# Tuning a minibinder against 8-oxo-dGTP diphosphatase

The target is 8-oxo-dGTP diphosphatase from Betaproteobacteria, an enzyme that breaks down an oxidized nucleotide before it can enter DNA.

Target sequence: MTDKKVDVAVGILIKPNGDVLLGQRPAGKPYDGYWEFPGGKVDPGETVLEALKREFVEELGLTVNSAQEWCGVEYVYPHAHVRLHFYISRDWHGEPQSLEGQAFAWQGTVGLEPLLPATIPLLEWLDQIRHDPTALP

The site includes a strand, a neighboring helix and the loop after that helix. The binder is a largely helical protein of 92 residues.

Starting binder sequence: MSELSDPKYREKMAKAIMRYLNLDELGGGRPPSEAMRRVIAEFIEENAEVLERLYRKLERNGGFVSEEDYRELIRYVKRLLKKLREVREAEQ

A model of the two together, with the target as the first chain:
Amino acid sequence: MTDKKVDVAVGILIKPNGDVLLGQRPAGKPYDGYWEFPGGKVDPGETVLEALKREFVEELGLTVNSAQEWCGVEYVYPHAHVRLHFYISRDWHGEPQSLEGQAFAWQGTVGLEPLLPATIPLLEWLDQIRHDPTALP
Amino acid sequence: MSELSDPKYREKMAKAIMRYLNLDELGGGRPPSEAMRRVIAEFIEENAEVLERLYRKLERNGGFVSEEDYRELIRYVKRLLKKLREVREAEQ
């Protein structure tokens, strides 16, 4: 049987001060209440970057002007095999709005719990770059 | 013997890892200094077998790794970034 992998765009917004944006998964979904980087599934016919921008407008009311792809991670959840496409952006317009009912929070030192498992190693890595003066535009 | 003994191959591998992890952009888009290039080359030599294994997986899978390999890759990259930060601070 051929398992179909789901491509998911994941956006890491980093403020000039190094804060990153996390969102809380809504009630009634798998991992209800867990914090993660915002994003969503790539629709047929769109690029991953197009999906990232669309999801940020739809979920948060944010216009991502540019983003750089960082890396990709395959993750096997009980309900899906996903390919997570991580993008980093320091260039967007707007303030996060809860357009689909999710909570959002900017985090300098991440104190939110629980965190989605795939998010944890990424946060550990981001500590090396988000507070590094050479990593800022 | 192995491709790891070829400096050209090691340079190709290092550049690919830097690109996959967007480490070129972390330097503000500037090419690394001579001191930074030397640190990167020494790091690759010291960790060559592990980094080649991860590099081959990234190349084979179009820039994707499993969660387990992802955690290992992050550990090595964090050590490299610490060394590069020390060089940058010394250059200022």

The target strand spans W70 to Y75, with R83 to H85 nearby. The helix contributes residues from I120 to I129, and the loop D132 to L136. All structures and binding changes described here are a computational model's predictions, not experimental observations. Each step mutates the current lead, the best binder up to that point, and is compared with it.

## Around the target helix and W70

Step 1 mutates L to S at position 26 and K to E at position 78. L26, in a binder loop, rests on target I129, and K78, in binder helix 3, on target Q128. The variant ranks lower and is dropped. The binder shifts, S26 has no lasting contact, and binder L21 loses its backbone hydrogen bond to target W70. E78 lies near target E124, so repulsion may add to the lost packing, though neither mutation is isolated.

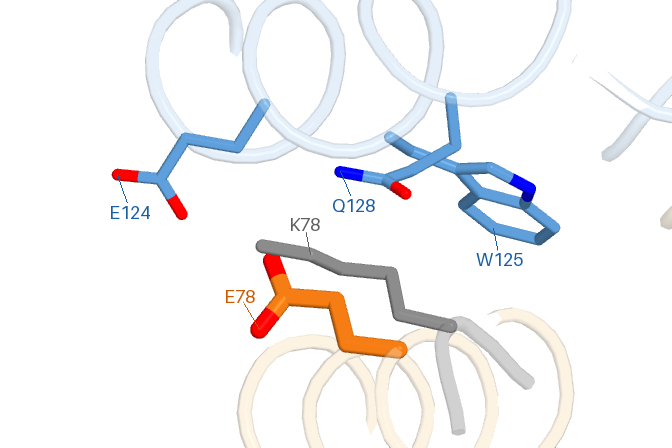
K to E at position 78, with the old side chain in gray, the new one in orange and target E124, W125 and Q128 in blue. Dashes in these pictures mark polar contacts in a single prediction; the text goes by what most predictions agree on, which may be fewer bonds.

Step 2 mutates L to P at position 21, in binder helix 1. The leucine lies against target W70 and hydrogen bonds to it through the backbone. The variant comes out far behind in the prediction and has no reliable placement. Proline lacks an amide hydrogen and restricts the backbone, so it probably distorts this end of the helix.

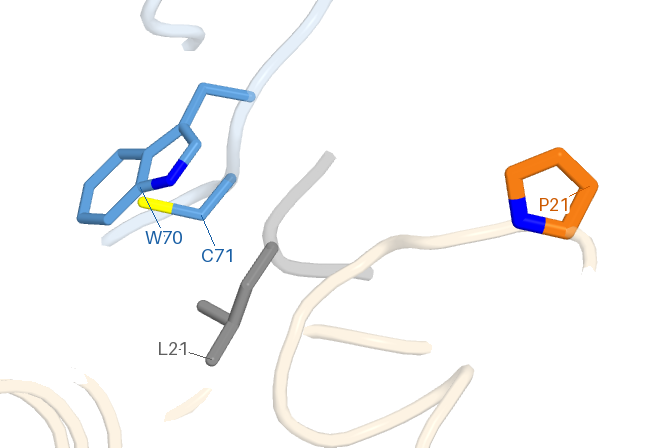
L to P at position 21, overlaid on the earlier design's pose beside target W70 and C71.

Step 3 combines R to E at position 71 with K to E at position 78. These helix 3 residues touch target P121 and Q128, respectively. The pair underperforms in silico, and its docking is uncertain. Two charge reversals near the acidic target E124 could well be repulsive.

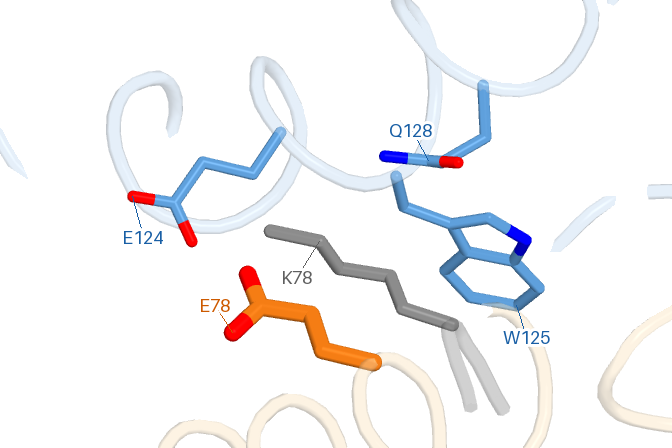
K to E at position 78, with target E124, W125 and Q128.

Step 4 mutates I to E at position 74, where helix 3 meets target W70 and W125. This is predicted to diminish binding greatly, and no dependable pose emerges. The likely cost is that of burying a carboxylate against two tryptophans.

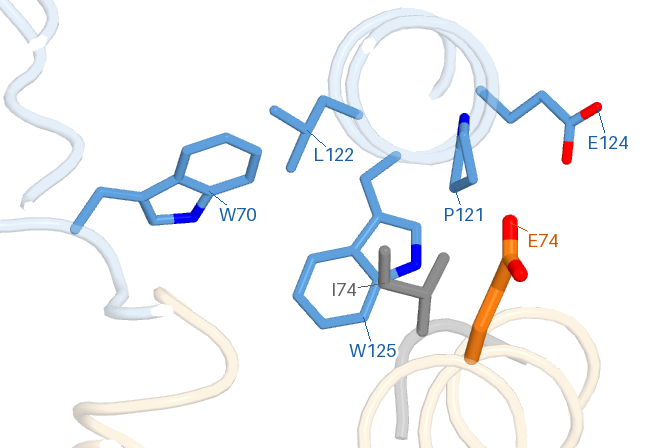
I to E at position 74, among target W70, P121, L122, E124 and W125.

Step 5 pairs Y to M at position 20 with L to F at position 26. Binder Y20 grazes target W70 and C71, while L26 leans on target I129. The combination is computed to be unfavorable, so the starting binder remains the current lead. With no trustworthy pose, the contacts cannot show which mutation is responsible.

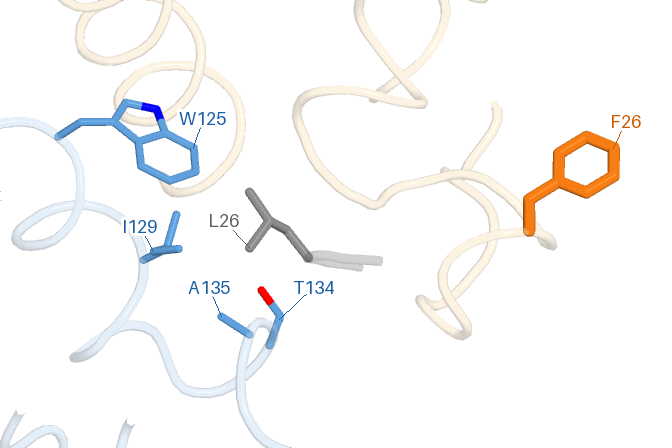
L to F at position 26, overlaid on the earlier design's pose near target W125, I129, T134 and A135.

## The paired strands and the start of binder helix 3

Step 6 mutates E to A at position 67, where the glutamate sits against target Y75. The variant ranks higher and becomes the current lead. A67 keeps that contact and adds a main-chain hydrogen bond with target E74. Farther away, binder L21 and L23 settle onto target W125, and the L21 backbone hydrogen bonds to it. Removing a negative charge near target E74 may let the binder seat more closely.

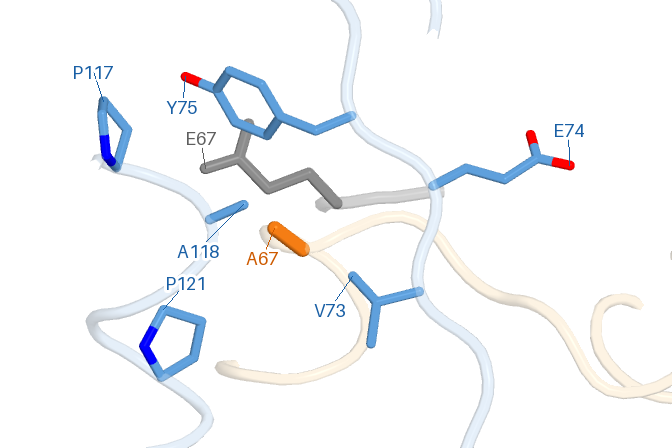
E to A at position 67, with target V73, E74, Y75 and P121.

Step 7 mutates S to A at position 66, a binder strand residue in light contact with target V73 and E74. It comes out behind in the prediction and is set aside. A66 only brushes target E74. Binder Y70 gains a hydrogen bond to target G72, and the salt bridge to target E124 passes from binder R71 to K78. Binder L23 leaves target W125, and K78 leaves target Q128. The local contacts explain little, but serine may help cap helix 3, which alanine cannot do.

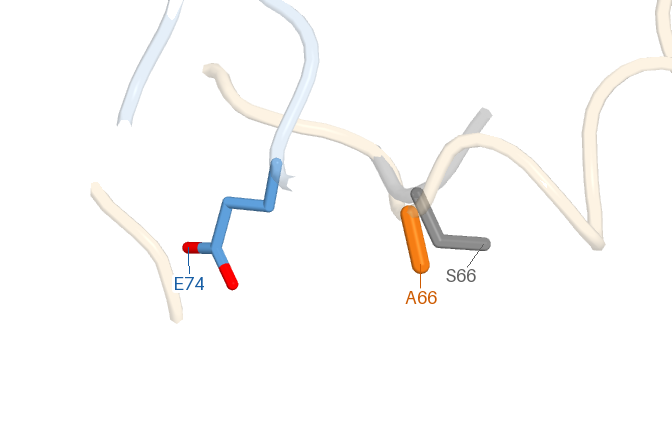
S to A at position 66, beside target E74.

Step 8 combines V to L at position 65 with Y to F at position 70. Binder V65 pairs its backbone with target G72 and E74, and Y70 nestles among target C71, V73, P121, L122 and W125. The variant outperforms the current lead in silico, and both mutations are carried forward. Each position keeps its partners, while binder L26 reaches target A135 and binder K78 reaches target W125. Phenylalanine may suit this nonpolar pocket because it has no hydroxyl to bury, but the leucine could also account for the gain.

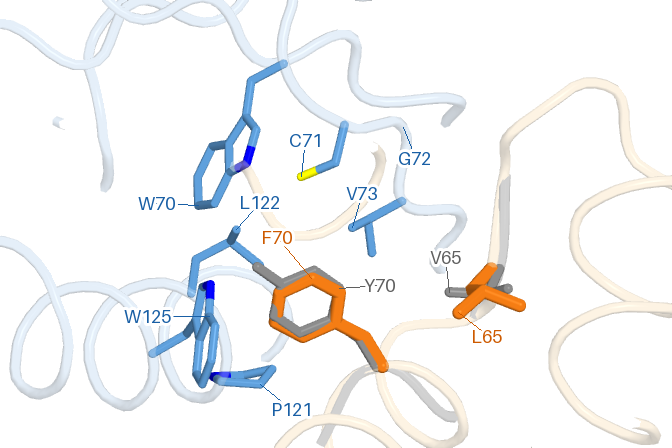
Y to F at position 70 and V to L at position 65, with target W70 through V73, P121, L122 and W125.

Step 9 mutates F to Q at position 64 and R to E at position 71. Binder F64 covers target G72, V73, E74, R83 and H85, while R71 touches target P121 and forms a salt bridge with E124. The result ranks lower and is not kept. Q64 hydrogen bonds to the backbone of target V73, E74 and L84 but leaves H85, and binder F70 loses target W125. E71 cannot keep the salt bridge, although binder K78 takes it over. The new polar contacts apparently fail to offset the lost ring, the reversed charge or both.

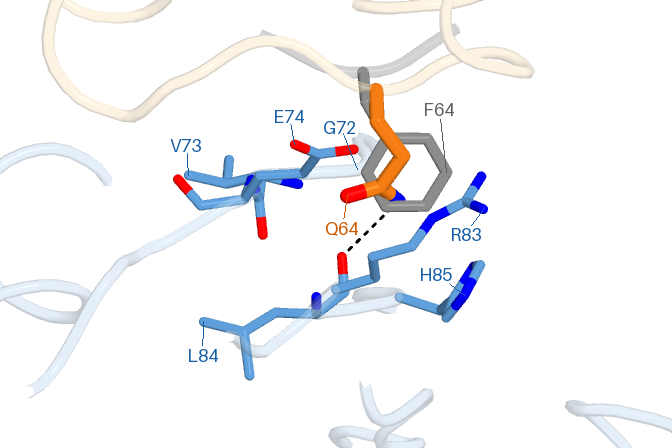
F to Q at position 64, over target G72 through E74 and R83 through H85.

## Binder helix 1, its loop and the strand

Step 10 mutates D to V at position 24, a loop residue with no persistent target partner. The variant comes out about level in the prediction, and the current lead keeps D24. Valine finds no partner either, which probably explains the indifference.

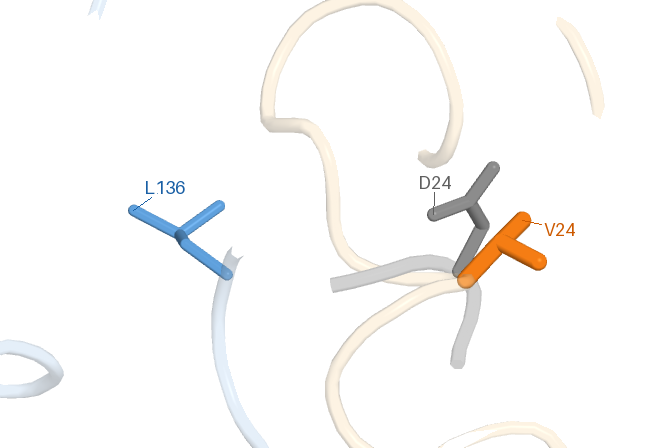
D to V at position 24, with target L136.

Step 11 mutates N to G at position 22, where the loop leaving helix 1 touches target W70. The mutation is predicted to boost binding and joins the current lead. G22 only skims target W70 and L136, and binder L26 loses target A135, so added contact does not explain the gain. Glycine may allow the backbone to turn with less strain.

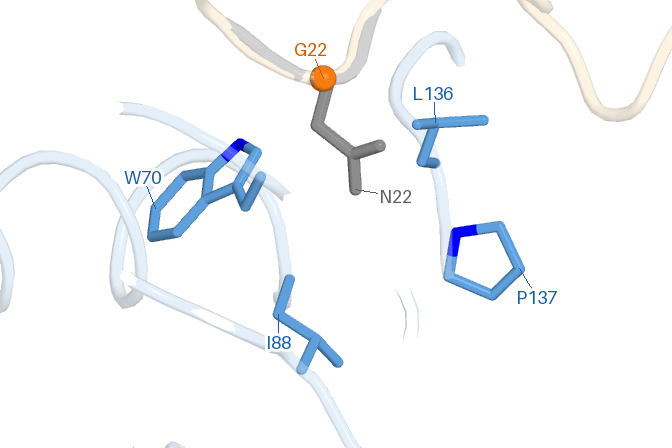
N to G at position 22, near target W70, I88, L136 and P137.

Step 12 mutates L to W at position 21. The leucine now rests on target W125, with backbone hydrogen bonds to target W70 and W125. The variant underperforms badly in silico. W21 still touches target W125, but those bonds vanish, as do the contacts of binder L23 with target W125 and binder R71 with target P121. New contacts appear at target Q68 and E69, suggesting that the bulky indole displaces helix 1.

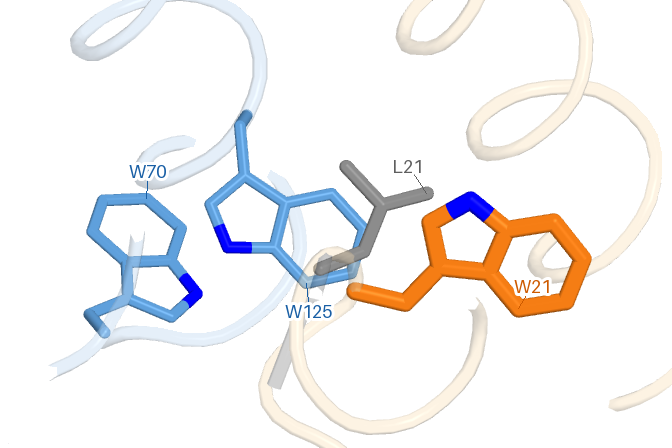
L to W at position 21, with target W70 and W125.

Step 13 mutates L to F at position 26 and L to F at position 65. Binder L26 just reaches target T134, and L65 pairs with the backbone of target G72 and E74. The combination is computed to be strongly unfavorable. F26 lies more fully on target T134 and F65 preserves the pairing, so the contacts offer no explanation. Either ring might crowd the binder's own fold.

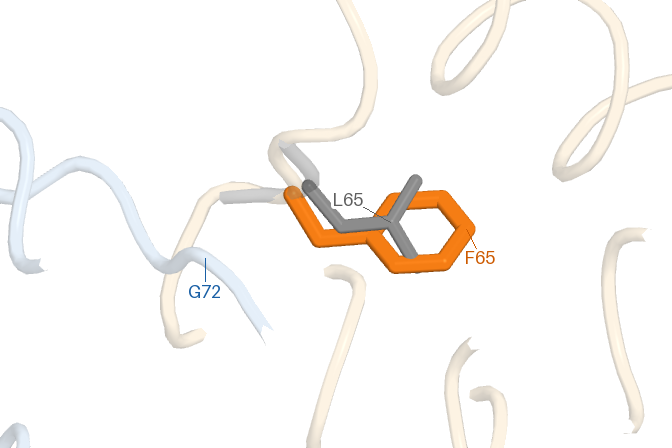
L to F at position 65, beside target G72.

Step 14 mutates Y to R at position 20. In the current lead, this tyrosine lies against target C71 and hydrogen bonds to the backbone of G72. The variant ranks far lower. R20 still meets target C71 and gains a backbone hydrogen bond to target W70, but the bond to G72 is gone. Binder A67 loses its bond with target E74, and binder F70 leaves target V73 and W125. The tyrosine seems to brace the neighboring interface in a way that a flexible, charged side chain cannot.

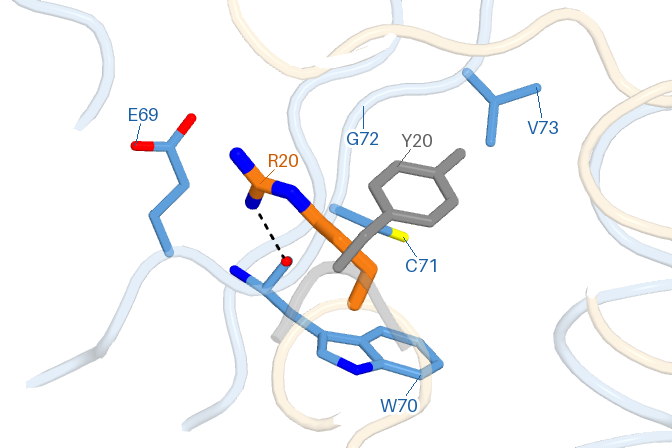
Y to R at position 20, along target E69 through V73.

Step 15 mutates L to F at position 21, replacing the leucine that touches target W125 and hydrogen bonds to both W70 and W125. It comes out behind in the prediction. F21 contacts target C71 and W125, and binder Y20 gains a main-chain bond with C71. However, target W125 loses its hydrogen bond with position 21 and its contact with binder F70. As with tryptophan, an aromatic ring appears too bulky here, though this smaller one costs less.

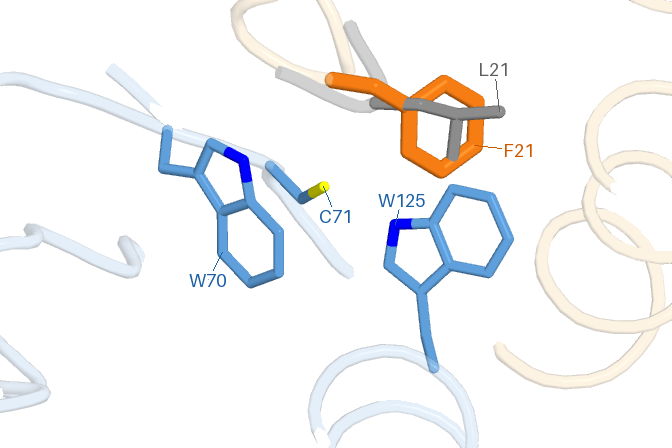
L to F at position 21, with target W70, C71 and W125.

Step 16 mutates Y to I at position 20, where the tyrosine engages target C71 and G72. This is predicted to diminish binding sharply, and the current lead is still the design from step 11. I20 turns to target W125, which loses its hydrogen bond with binder L21 and its contacts with binder L23 and F70. A short, branched side chain presumably cannot replace tyrosine's reach and hydroxyl.

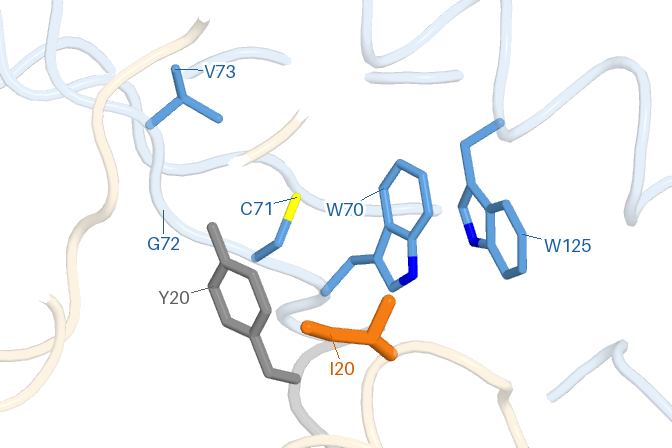
Y to I at position 20, with target W70 through V73 and W125.

## Target W125 and the face of the sheet

Step 17 mutates I to F at position 74, where the isoleucine sits on target W125. The variant underperforms in silico. F74 spreads across target E124, W125 and Q128, while binder R71 loses its salt bridge to E124. The larger ring may gain surface at the expense of that charge pair.

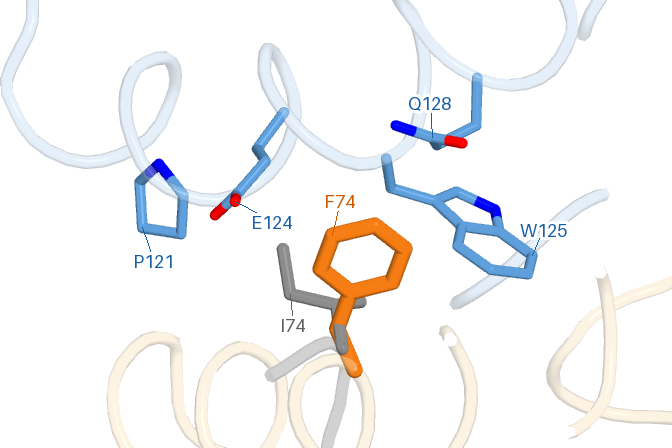
I to F at position 74, with target P121, E124, W125 and Q128.

Step 18 combines L to I at position 23 with F to W at position 64. Binder L23 touches target W125, and F64 spans target G72 to E74, R83 and H85. The pair is computed to be roughly neutral and is not adopted. Both positions keep their partners, and W64 adds target L84. Binder Y20 and F70 also gain contact with target W70, and binder I74 with target E124. Similar hydrophobic side chains seem to be tolerated, although opposing effects could cancel.

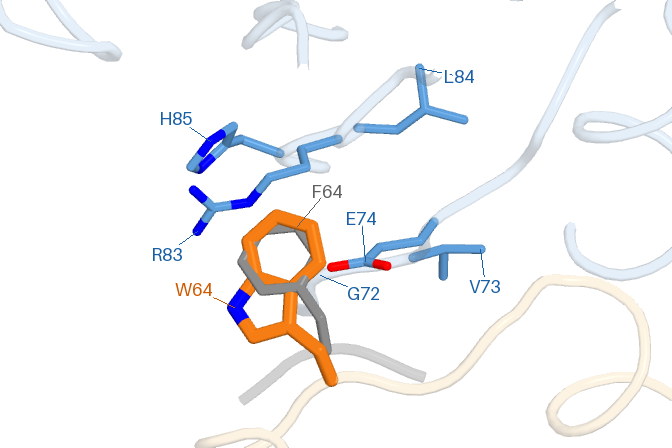
F to W at position 64, over target G72 through E74 and R83 through H85.

## The whole interface

The best design is the one from step 11, which comes out far ahead of the start in the prediction and has a confidently modelled interface. It carries N to G at position 22, V to L at position 65, E to A at position 67 and Y to F at position 70.

Final binder sequence: MSELSDPKYREKMAKAIMRYLGLDELGGGRPPSEAMRRVIAEFIEENAEVLERLYRKLERNGGFLSAEDFRELIRYVKRLLKKLREVREAEQ

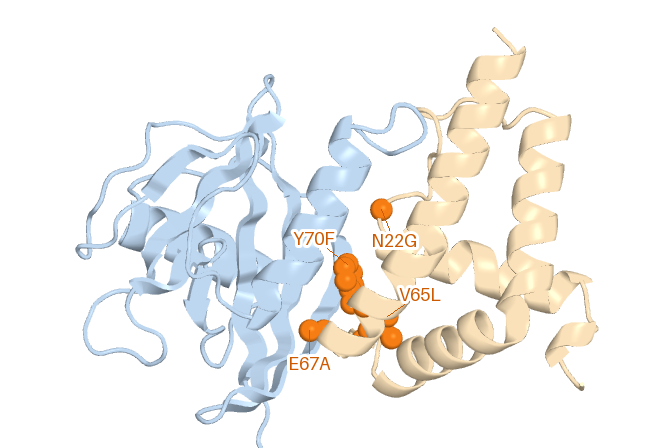
The whole final complex, with the target in pale blue, the binder in pale orange and the side chains that differ from the start as orange spheres.

The predictions favor a binder that pairs with the target strand while surrounding target W125 with fitted nonpolar side chains. Along the strand, binder L65 and a small, uncharged A67 supply backbone hydrogen bonds to target G72 and E74, with serine preferred to alanine between them. An aromatic residue at binder position 64 covers the sheet, and binder F70 fills the pocket between strand and helix, although its benefit is seen only together with L65.

At the end of binder helix 1, the predictions favor tyrosine at 20 to reach target G72, leucine at 21, glycine at 22 and an aliphatic residue at 23. On binder helix 3, I74, V77, K78 and L81 line target W125, while the basic R71 and R85 pair with target E124 and D132.

The predictions argue against proline or aromatic rings at binder position 21, replacing Y20, and an acid or a large ring at 74. Variants with glutamate at 71 or 78, or phenylalanine at 26 or 65, also rank lower, though always with a second mutation present. Overall, preserving the backbone hydrogen bonds and the fit around target W125 is favored over simply adding contacts.